Client: The target is large ribosomal subunit protein uL24 from Alkaliphilus oremlandii.

Target sequence: MHVKKGDTVVVITGKDKGKKGKVLQVLPKKNRVIVEGVAMVTKHQKPNQQMQQGGRIEQEAAIDASNVMIWDKKANQGVRVGYKLENGKKVRVSKKTGEVID

Starting binder sequence: SERERAERFLRLLREFLRKAKNIEEARKYVKEMVKLLEINFDMQVRIGSSRAVFKRLLEEGDFERLRNRVFWTVGKVEEFIRRQ

The predicted pose of the binder on its target:
């Protein structure tokens, strides 16, 4: 996948278009990501000691990885990801600025 | 250490629960909680409680929902610490 946990991304389509956030988790098998503050939903969780009033828990839902781009702060925009070899290791770079993302 | 940072976060959450009585008083605690989660990104992922949730609940002004989320988060942080 072109994104990894901890990357700052921007949503490029859908109802959350334009929102930025850090990638909390990647789901490679489904080509999906969970992005901080994006696709907020309310889910029911069983009452317990931590949630005495009932099970309404707000959290980010997974979205398709194709819906996000790496946020390039210097370019102030979402950018496509390129790859290059550094010392035999494949590293990610911004196609806009050439900066290593990794 | 990661354990020490989690314990500091836990003390902040418990102080919120003990002292904050309304949304206005909650603002300072949420500001600090967000700061600690930003520095401890991996903890945020592992406990399953993102800073964005706290920010959203504060913005909505729903003190009871915010307090309940903090209470839930205490449990998650305690569980995280026990596994260390």
């Amino acid at each position: 996948m072109h994104v990894k946990k901890g990357d700052t991304v921007v949503v490029i389509t859908g109802k959350d278009k334009g929102k930025k956030g850090k990638v909390l988790q990647v789901l490679p098998k489904k080509n999906r990501v969970i992005v901080e503050g994006v696709a907020m939903v309310t889910k029911h969780q069983k009452p317990n000691q931590q949630m005495q009033q009932g099970g309404r828990i707000e959290q980010e839902a997974a979205i398709d990885a194709s819906n996000v781009m790496i946020w390039d702060k210097k370019a102030n925009q979402g950018v496509r990801v390129g790859y290059k070899l550094e010392n035999g290791k494949k590293v990610r770079v911004s196609k806009k600025t050439g900066e290593v993302i990794d | 250490s990661e354990r020490e940072r989690a314990e500091r976060f836990l003390r902040l959450l418990r102080e919120f629960l003990r002292k904050a009585k309304n949304i206005e008083e909650a603002r300072k605690y949420v500001k600090e909680m967000v700061k600690l989660l930003e520095i401890n990104f991996d903890m945020q992922v592992r406990i399953g409680s993102s800073r964005a949730v706290f920010k959203r609940l504060l913005e909505e002004g729903d003190f009871e929902r915010l307090r309940n989320r903090v209470f839930w988060t205490v449990g998650k942080v305690e569980e995280f610490i026990r596994r260390q």

Consultant: Every structure and outcome here is computed, and none rests on a measured affinity.

Client: The first step is R51E+R69M, in the binder's fourth and fifth helices. How does it fare?

Consultant: It underperforms the starting design in silico. Two positive side chains give way to an acid and a hydrophobic one, but neither design has a reliable placement on the target, so contacts cannot explain the drop. The start remains the working design.

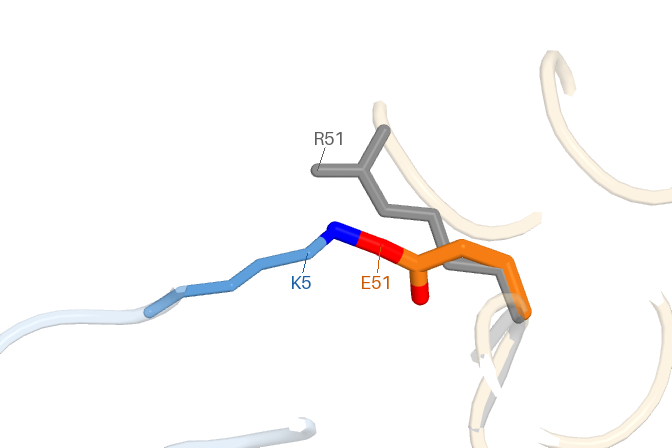
R51E near target Lys5, with the old binder laid onto the new pose; close-ups show the old side chain in gray, the new in orange and target residues in blue. Only one of the repeated predictions is pictured each time, with dashes for its possible hydrogen bonds; the description keeps to bonds found in a majority of the models.

Client: What about W72A, in the fifth helix?

Consultant: Predicted affinity falls. Alanine removes a broad aromatic surface, though with the binding mode still unresolved, I cannot point to a lost contact. Trp72 stays.

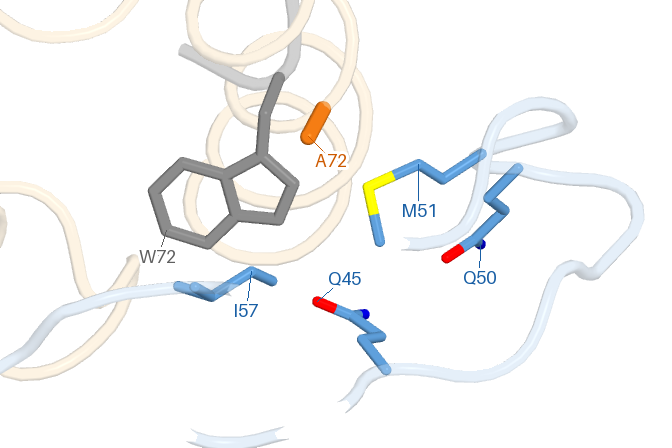
W72A with target Gln45, Gln50, Met51 and Ile57.

Client: And A52N, in the fourth helix?

Consultant: This also underperforms in silico. A larger, polar amide replaces a methyl group that suits helices, but neither version docks convincingly, so the cause is unclear.

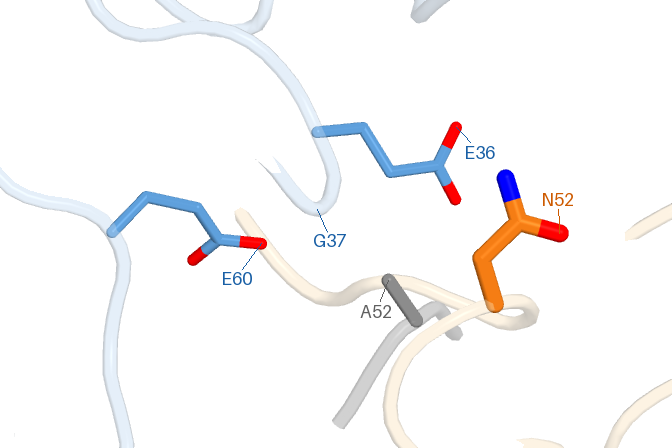
A52N with target Glu36, Gly37 and Glu60.

Client: What does S50D do in the loop before that helix?

Consultant: It lowers predicted affinity. The loop gains a negative charge, and there is still no dependable pose to interpret. The starting sequence carries on unchanged.

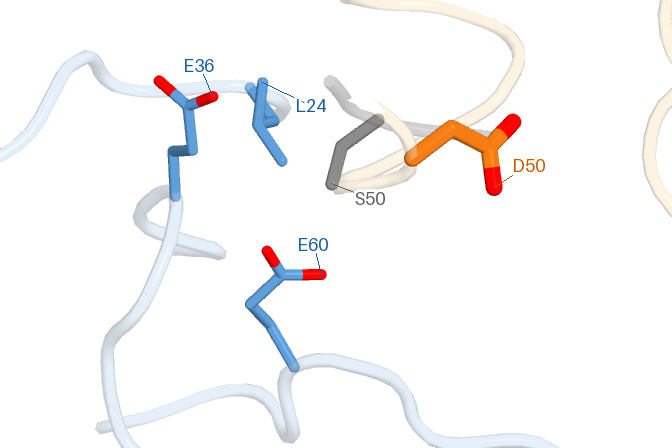
S50D with target Leu24, Glu36 and Glu60.

Client: How does R51K+F71R compare?

Consultant: The pair outperforms the start in silico and becomes the working design. A credible pose emerges, with binder Lys51 against target Glu36 and binder Arg71 against target Gln53. Lysine keeps a positive charge beside an acid, while arginine may suit a polar loop better than phenylalanine does. They arrive together, so neither earns the credit alone.

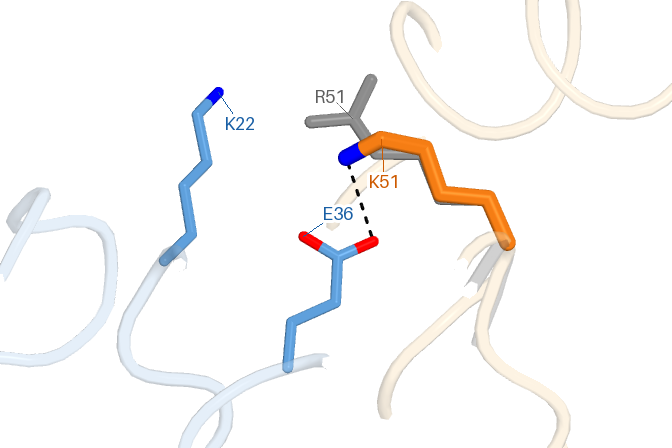
R51K with target Lys22 and Glu36.

Client: What happens with G48L, in the binder's loop?

Consultant: Predicted affinity falls sharply. Binder Gly48 only grazes target Gln59, yet with leucine the pose becomes uncertain. The loop may need glycine's backbone freedom, or there may be no room for a side chain. Gly48 stays.

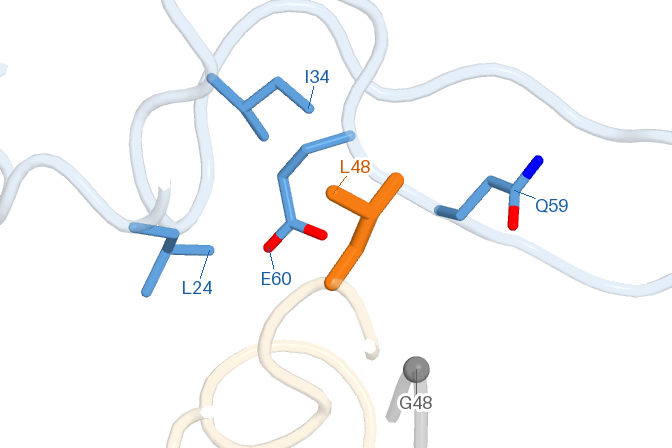
G48L with target Leu24, Ile34, Gln59 and Glu60.

Client: And R69Q?

Consultant: It outperforms the working design in silico by a wide margin and is carried forward. Binder Arg69 hydrogen-bonds to the backbone of target Glu58; glutamine keeps that bond and also rests against target Ile57. Elsewhere, binder Val53 meets target Met40, and binder Asn68 bonds to the backbone of target Arg56. The shorter, neutral side chain probably lets the helix settle along this target strand.

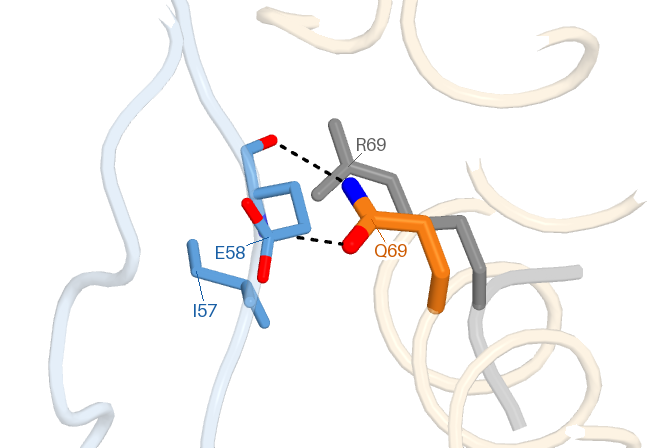
R69Q with target Ile57 and Glu58.

Client: What comes of Q44L+R71N, in the third and fifth helices?

Consultant: Predicted affinity drops, so both are left behind. Binder Gln44 brushes target Leu24 and Glu36, whereas leucine packs against Leu24. Binder Asn71 keeps arginine's contact with target Gln53 and adds a hydrogen bond. Those look like gains, and others appear at target Glu36 and Glu58, but binder Val45 loses touch with target Lys5. The contacts do not clearly account for the decline.

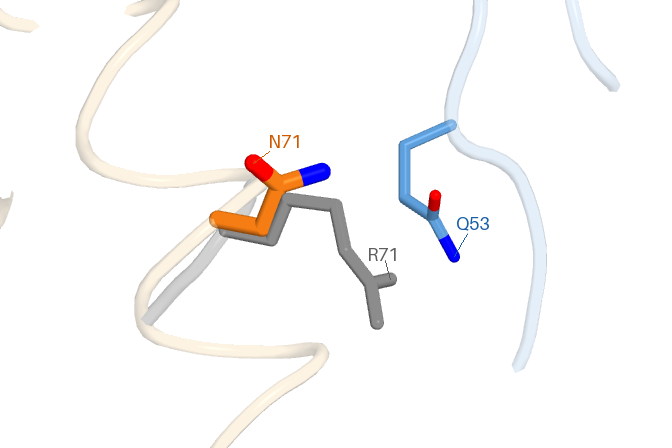
R71N with target Gln53.

Client: How about S50Q+Q69I?

Consultant: That variant underperforms badly in silico. In the working design, binder Ser50 hydrogen-bonds to target Glu60 and binder Gln69 to the backbone of target Glu58; the variant has no trustworthy pose. Isoleucine's side chain cannot hydrogen-bond, and glutamine may be too long for the loop site. Either could be responsible, and neither is kept.

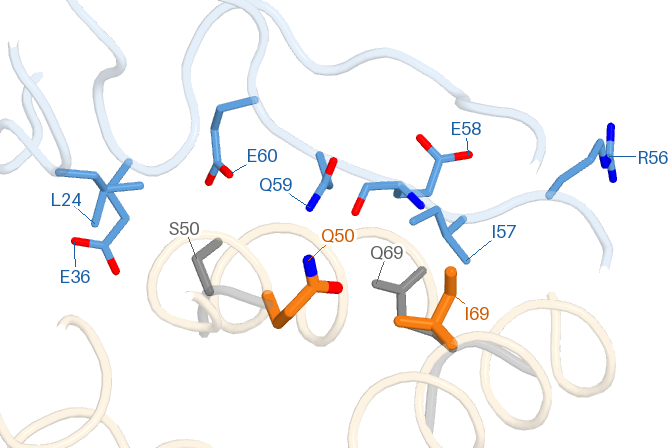
Q69I+S50Q laid onto the earlier design's pose, with target Leu24, Glu36 and Arg56 through Glu60.

Client: What is the effect of D42H, in the third helix?

Consultant: Predicted affinity holds about level. Binder Asp42 forms a salt bridge with target Lys5, while histidine finds no lasting partner; binder Gln69 meanwhile adds packing against target Glu58. The bridge appears dispensable, but with no overall gain, Asp42 stays.

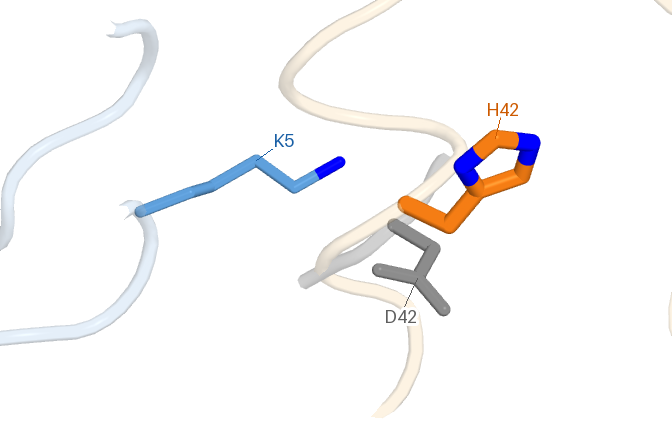
D42H with target Lys5.

Client: And R65M, in the fifth helix?

Consultant: It ties in silico. Binder Arg65 hydrogen-bonds to target Thr42 and forms a salt bridge with target Glu58, but also lies against the like-charged target Arg56. Methionine gives up the polar bonds, removes the repulsion and packs against target Arg56 and Ile57. The binder's own Arg56 picks up a bridge to Glu58, while binder Arg71 leaves target Gln53. These shifts plausibly cancel, and Arg65 remains.

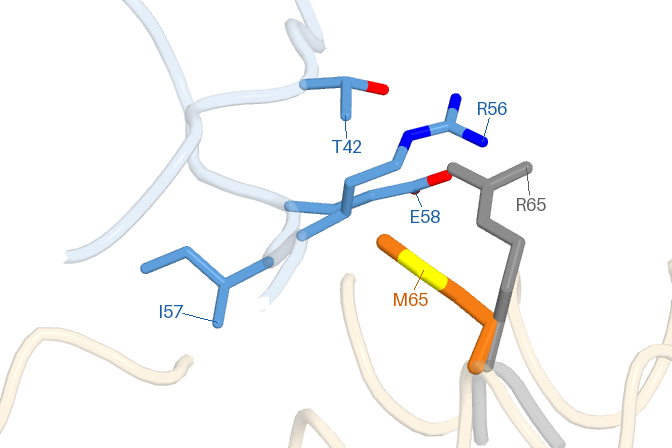
R65M with target Thr42, Arg56, Ile57 and Glu58.

Client: What about R65N+Q69N?

Consultant: Predicted affinity falls steeply, and the pair is dropped. Binder Asn65 hardly reaches target Arg56 and Glu58. Binder Asn69 still touches target Ile57 and bonds to the backbone of Glu58, adding a bond to that of target Arg56. Since methionine is tolerated at 65, lost reach seems a likelier cause than lost charge, though the shortening at 69 may contribute.

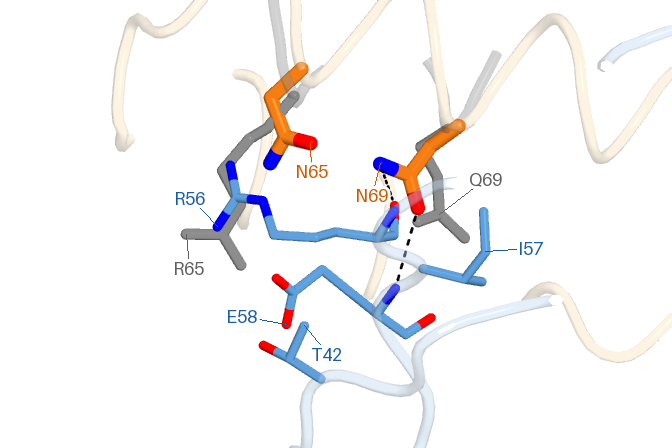
Q69N+R65N with target Thr42, Arg56, Ile57 and Glu58.

Client: How does V45S fare, in the third helix?

Consultant: Predicted affinity rises, and Ser45 joins the working design. Binder Val45 simply leans on target Lys5 and Leu24. Serine keeps the Leu24 contact and hydrogen-bonds to Lys5, while binder Gln69 gains packing against target Glu58. A small hydroxyl side chain seems well matched to this border between a hydrophobic residue and a charged one.

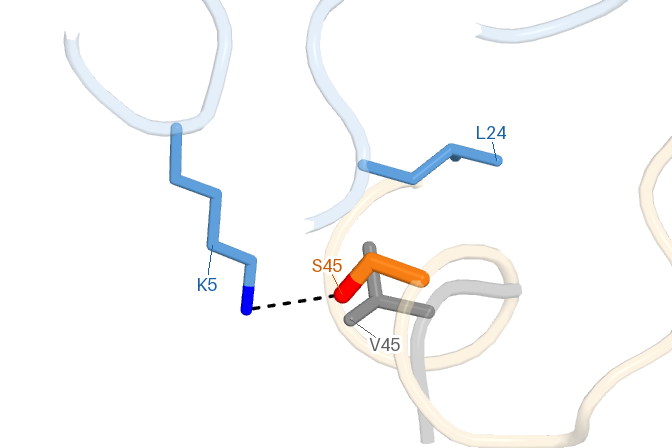
V45S with target Lys5 and Leu24.

Client: What does S50H do?

Consultant: It underperforms heavily in silico. Binder Ser50's hydrogen bond to target Glu60 disappears along with any reliable pose. This time the loop substitution acts alone, which suggests the site needs a small hydrogen-bond donor. That would also fit the earlier results with glutamine and aspartate, although those are less clear-cut. Ser50 stays.

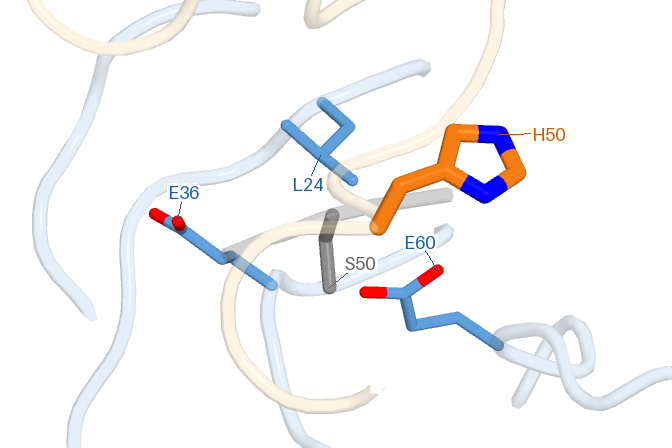
S50H with target Leu24, Glu36 and Glu60.

Client: And F41Y, in the third helix?

Consultant: Predicted affinity goes down. Binder Phe41 lies across target Lys5, Gly6, Lys22 and Leu24. Tyrosine keeps those contacts and adds hydrogen bonds to the backbone of target Val23 and Leu24, so the contacts alone do not explain the loss. Perhaps burying the hydroxyl costs more than the bonds repay. Phenylalanine is retained.

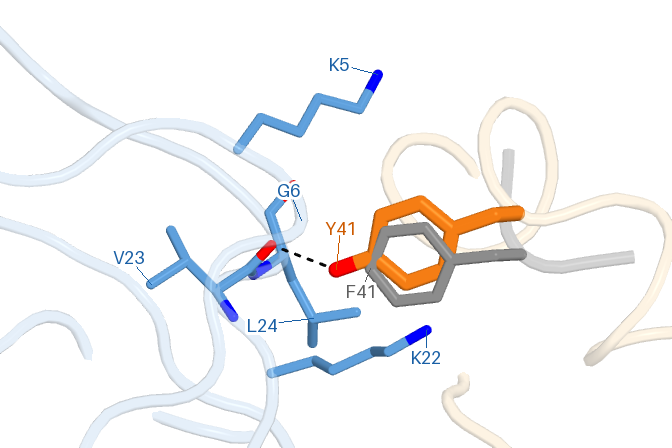
F41Y with target Lys5, Gly6, Lys22, Val23 and Leu24.

Client: What happens with V53Y, in the fourth helix?

Consultant: A large fall in predicted affinity rules it out. Binder Val53 nestles against target Met40 and Glu58, and with tyrosine the binder has no convincing placement. The ring is probably too bulky for a spot that suits a compact hydrophobic group.

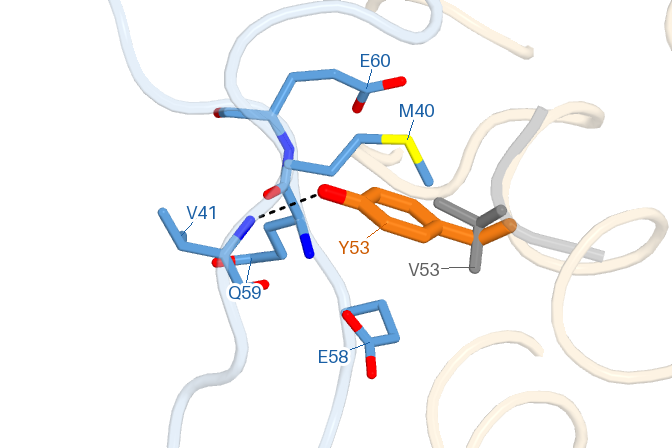
V53Y with target Met40, Val41, Glu58, Gln59 and Glu60.

Client: How about R56K, in the same binder helix?

Consultant: The two are about even in silico. Arginine and lysine both lie against target Met40 and Glu58 and form a salt bridge with Glu58. A long chain with a positive tip appears sufficient, and the working design keeps arginine.

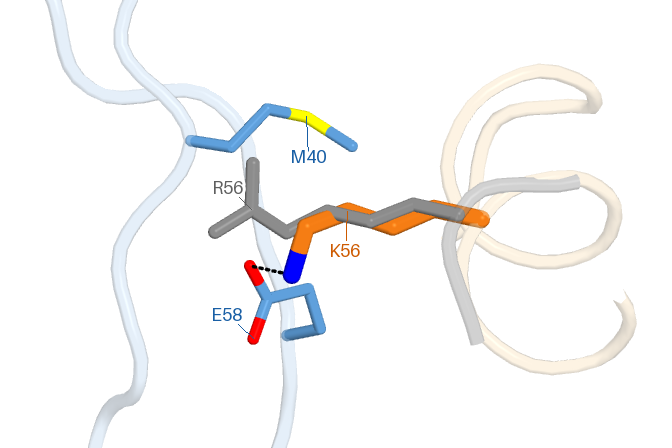
R56K with target Met40 and Glu58.

Client: What does W72Y give?

Consultant: Predicted affinity is essentially unchanged. Binder Trp72 rests on target Ile57; tyrosine does too, and also reaches target Gln45 and Met51. However, the backbone of binder Gly48 loses its hydrogen bond to target Gln59. Either aromatic seems to serve, and Trp72 stays.

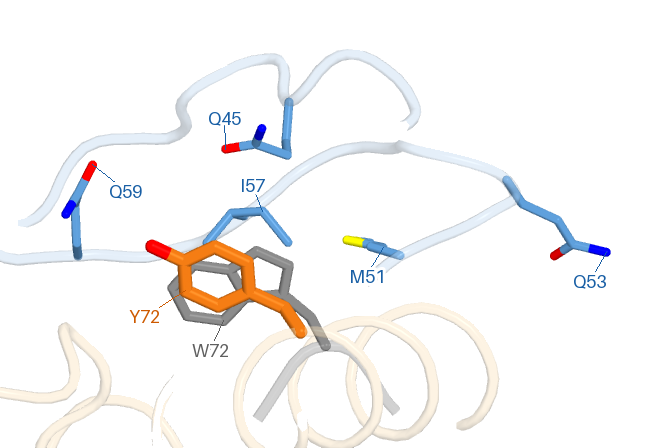
W72Y with target Gln45, Met51, Gln53, Ile57 and Gln59.

Client: And K76R, further along the fifth helix?

Consultant: It matches the working design in silico and is not adopted. Binder Lys76 has no persistent partner, whereas arginine reaches target Met51. That contact at the edge of the interface apparently adds little.

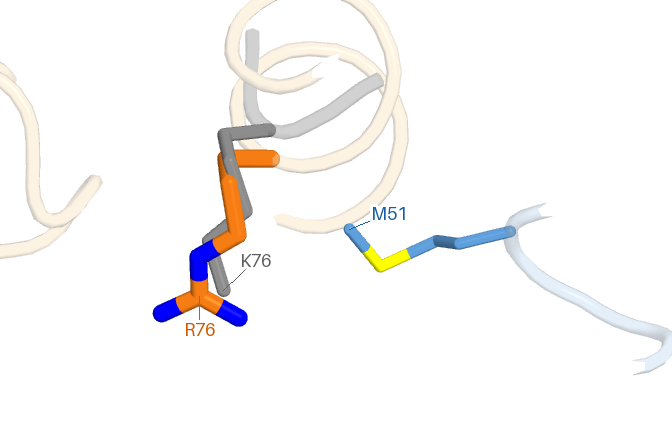
K76R with target Met51.

Client: Which design comes out best overall?

Consultant: The one carrying V45S+R51K+R69Q+F71R. It far outperforms the start in silico, and its interface is predicted with confidence.

Final binder sequence: SERERAERFLRLLREFLRKAKNIEEARKYVKEMVKLLEINFDMQSRIGSSKAVFKRLLEEGDFERLRNQVRWTVGKVEEFIRRQ

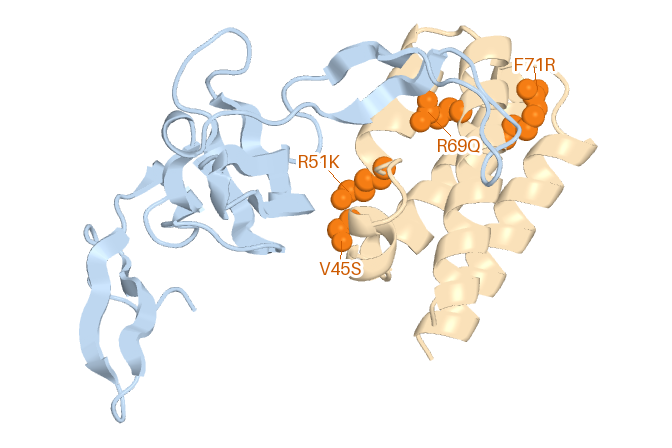
The whole final complex, with the target in pale blue, the binder in pale orange and side chains that differ from the start as orange spheres.

Client: So what does this target want from a binder?

Consultant: The predictions favor close contact along the target strand from Arg56 to Glu60. Binder Gln69 supplies a neutral amide that bonds to its backbone and packs against Ile57, and gives the clearest gain from a single substitution. Binder Asn68 also bonds to that backbone. Around them, the models favor a compact hydrophobic residue at binder position 53, a long positive one at 56, a long side chain at 65 and an aromatic at 72. The binder's loop does best with glycine at 48 and serine at 50, facing target Gln59 and Glu60.

On the patch around target Lys5 and Leu24, the predictions favor binder Phe41 and a small hydroxyl at 45. Binder Lys51, which forms a salt bridge with target Glu36 in the final model, and binder Arg71, against target Gln53, are supported as a pair.

They disfavor bulk at binder positions 48, 50 and 53, a hydroxyl on the ring at 41, and shortening 65 and 69 together. Added hydrogen bonds or contacts at the rim do not by themselves raise predicted affinity.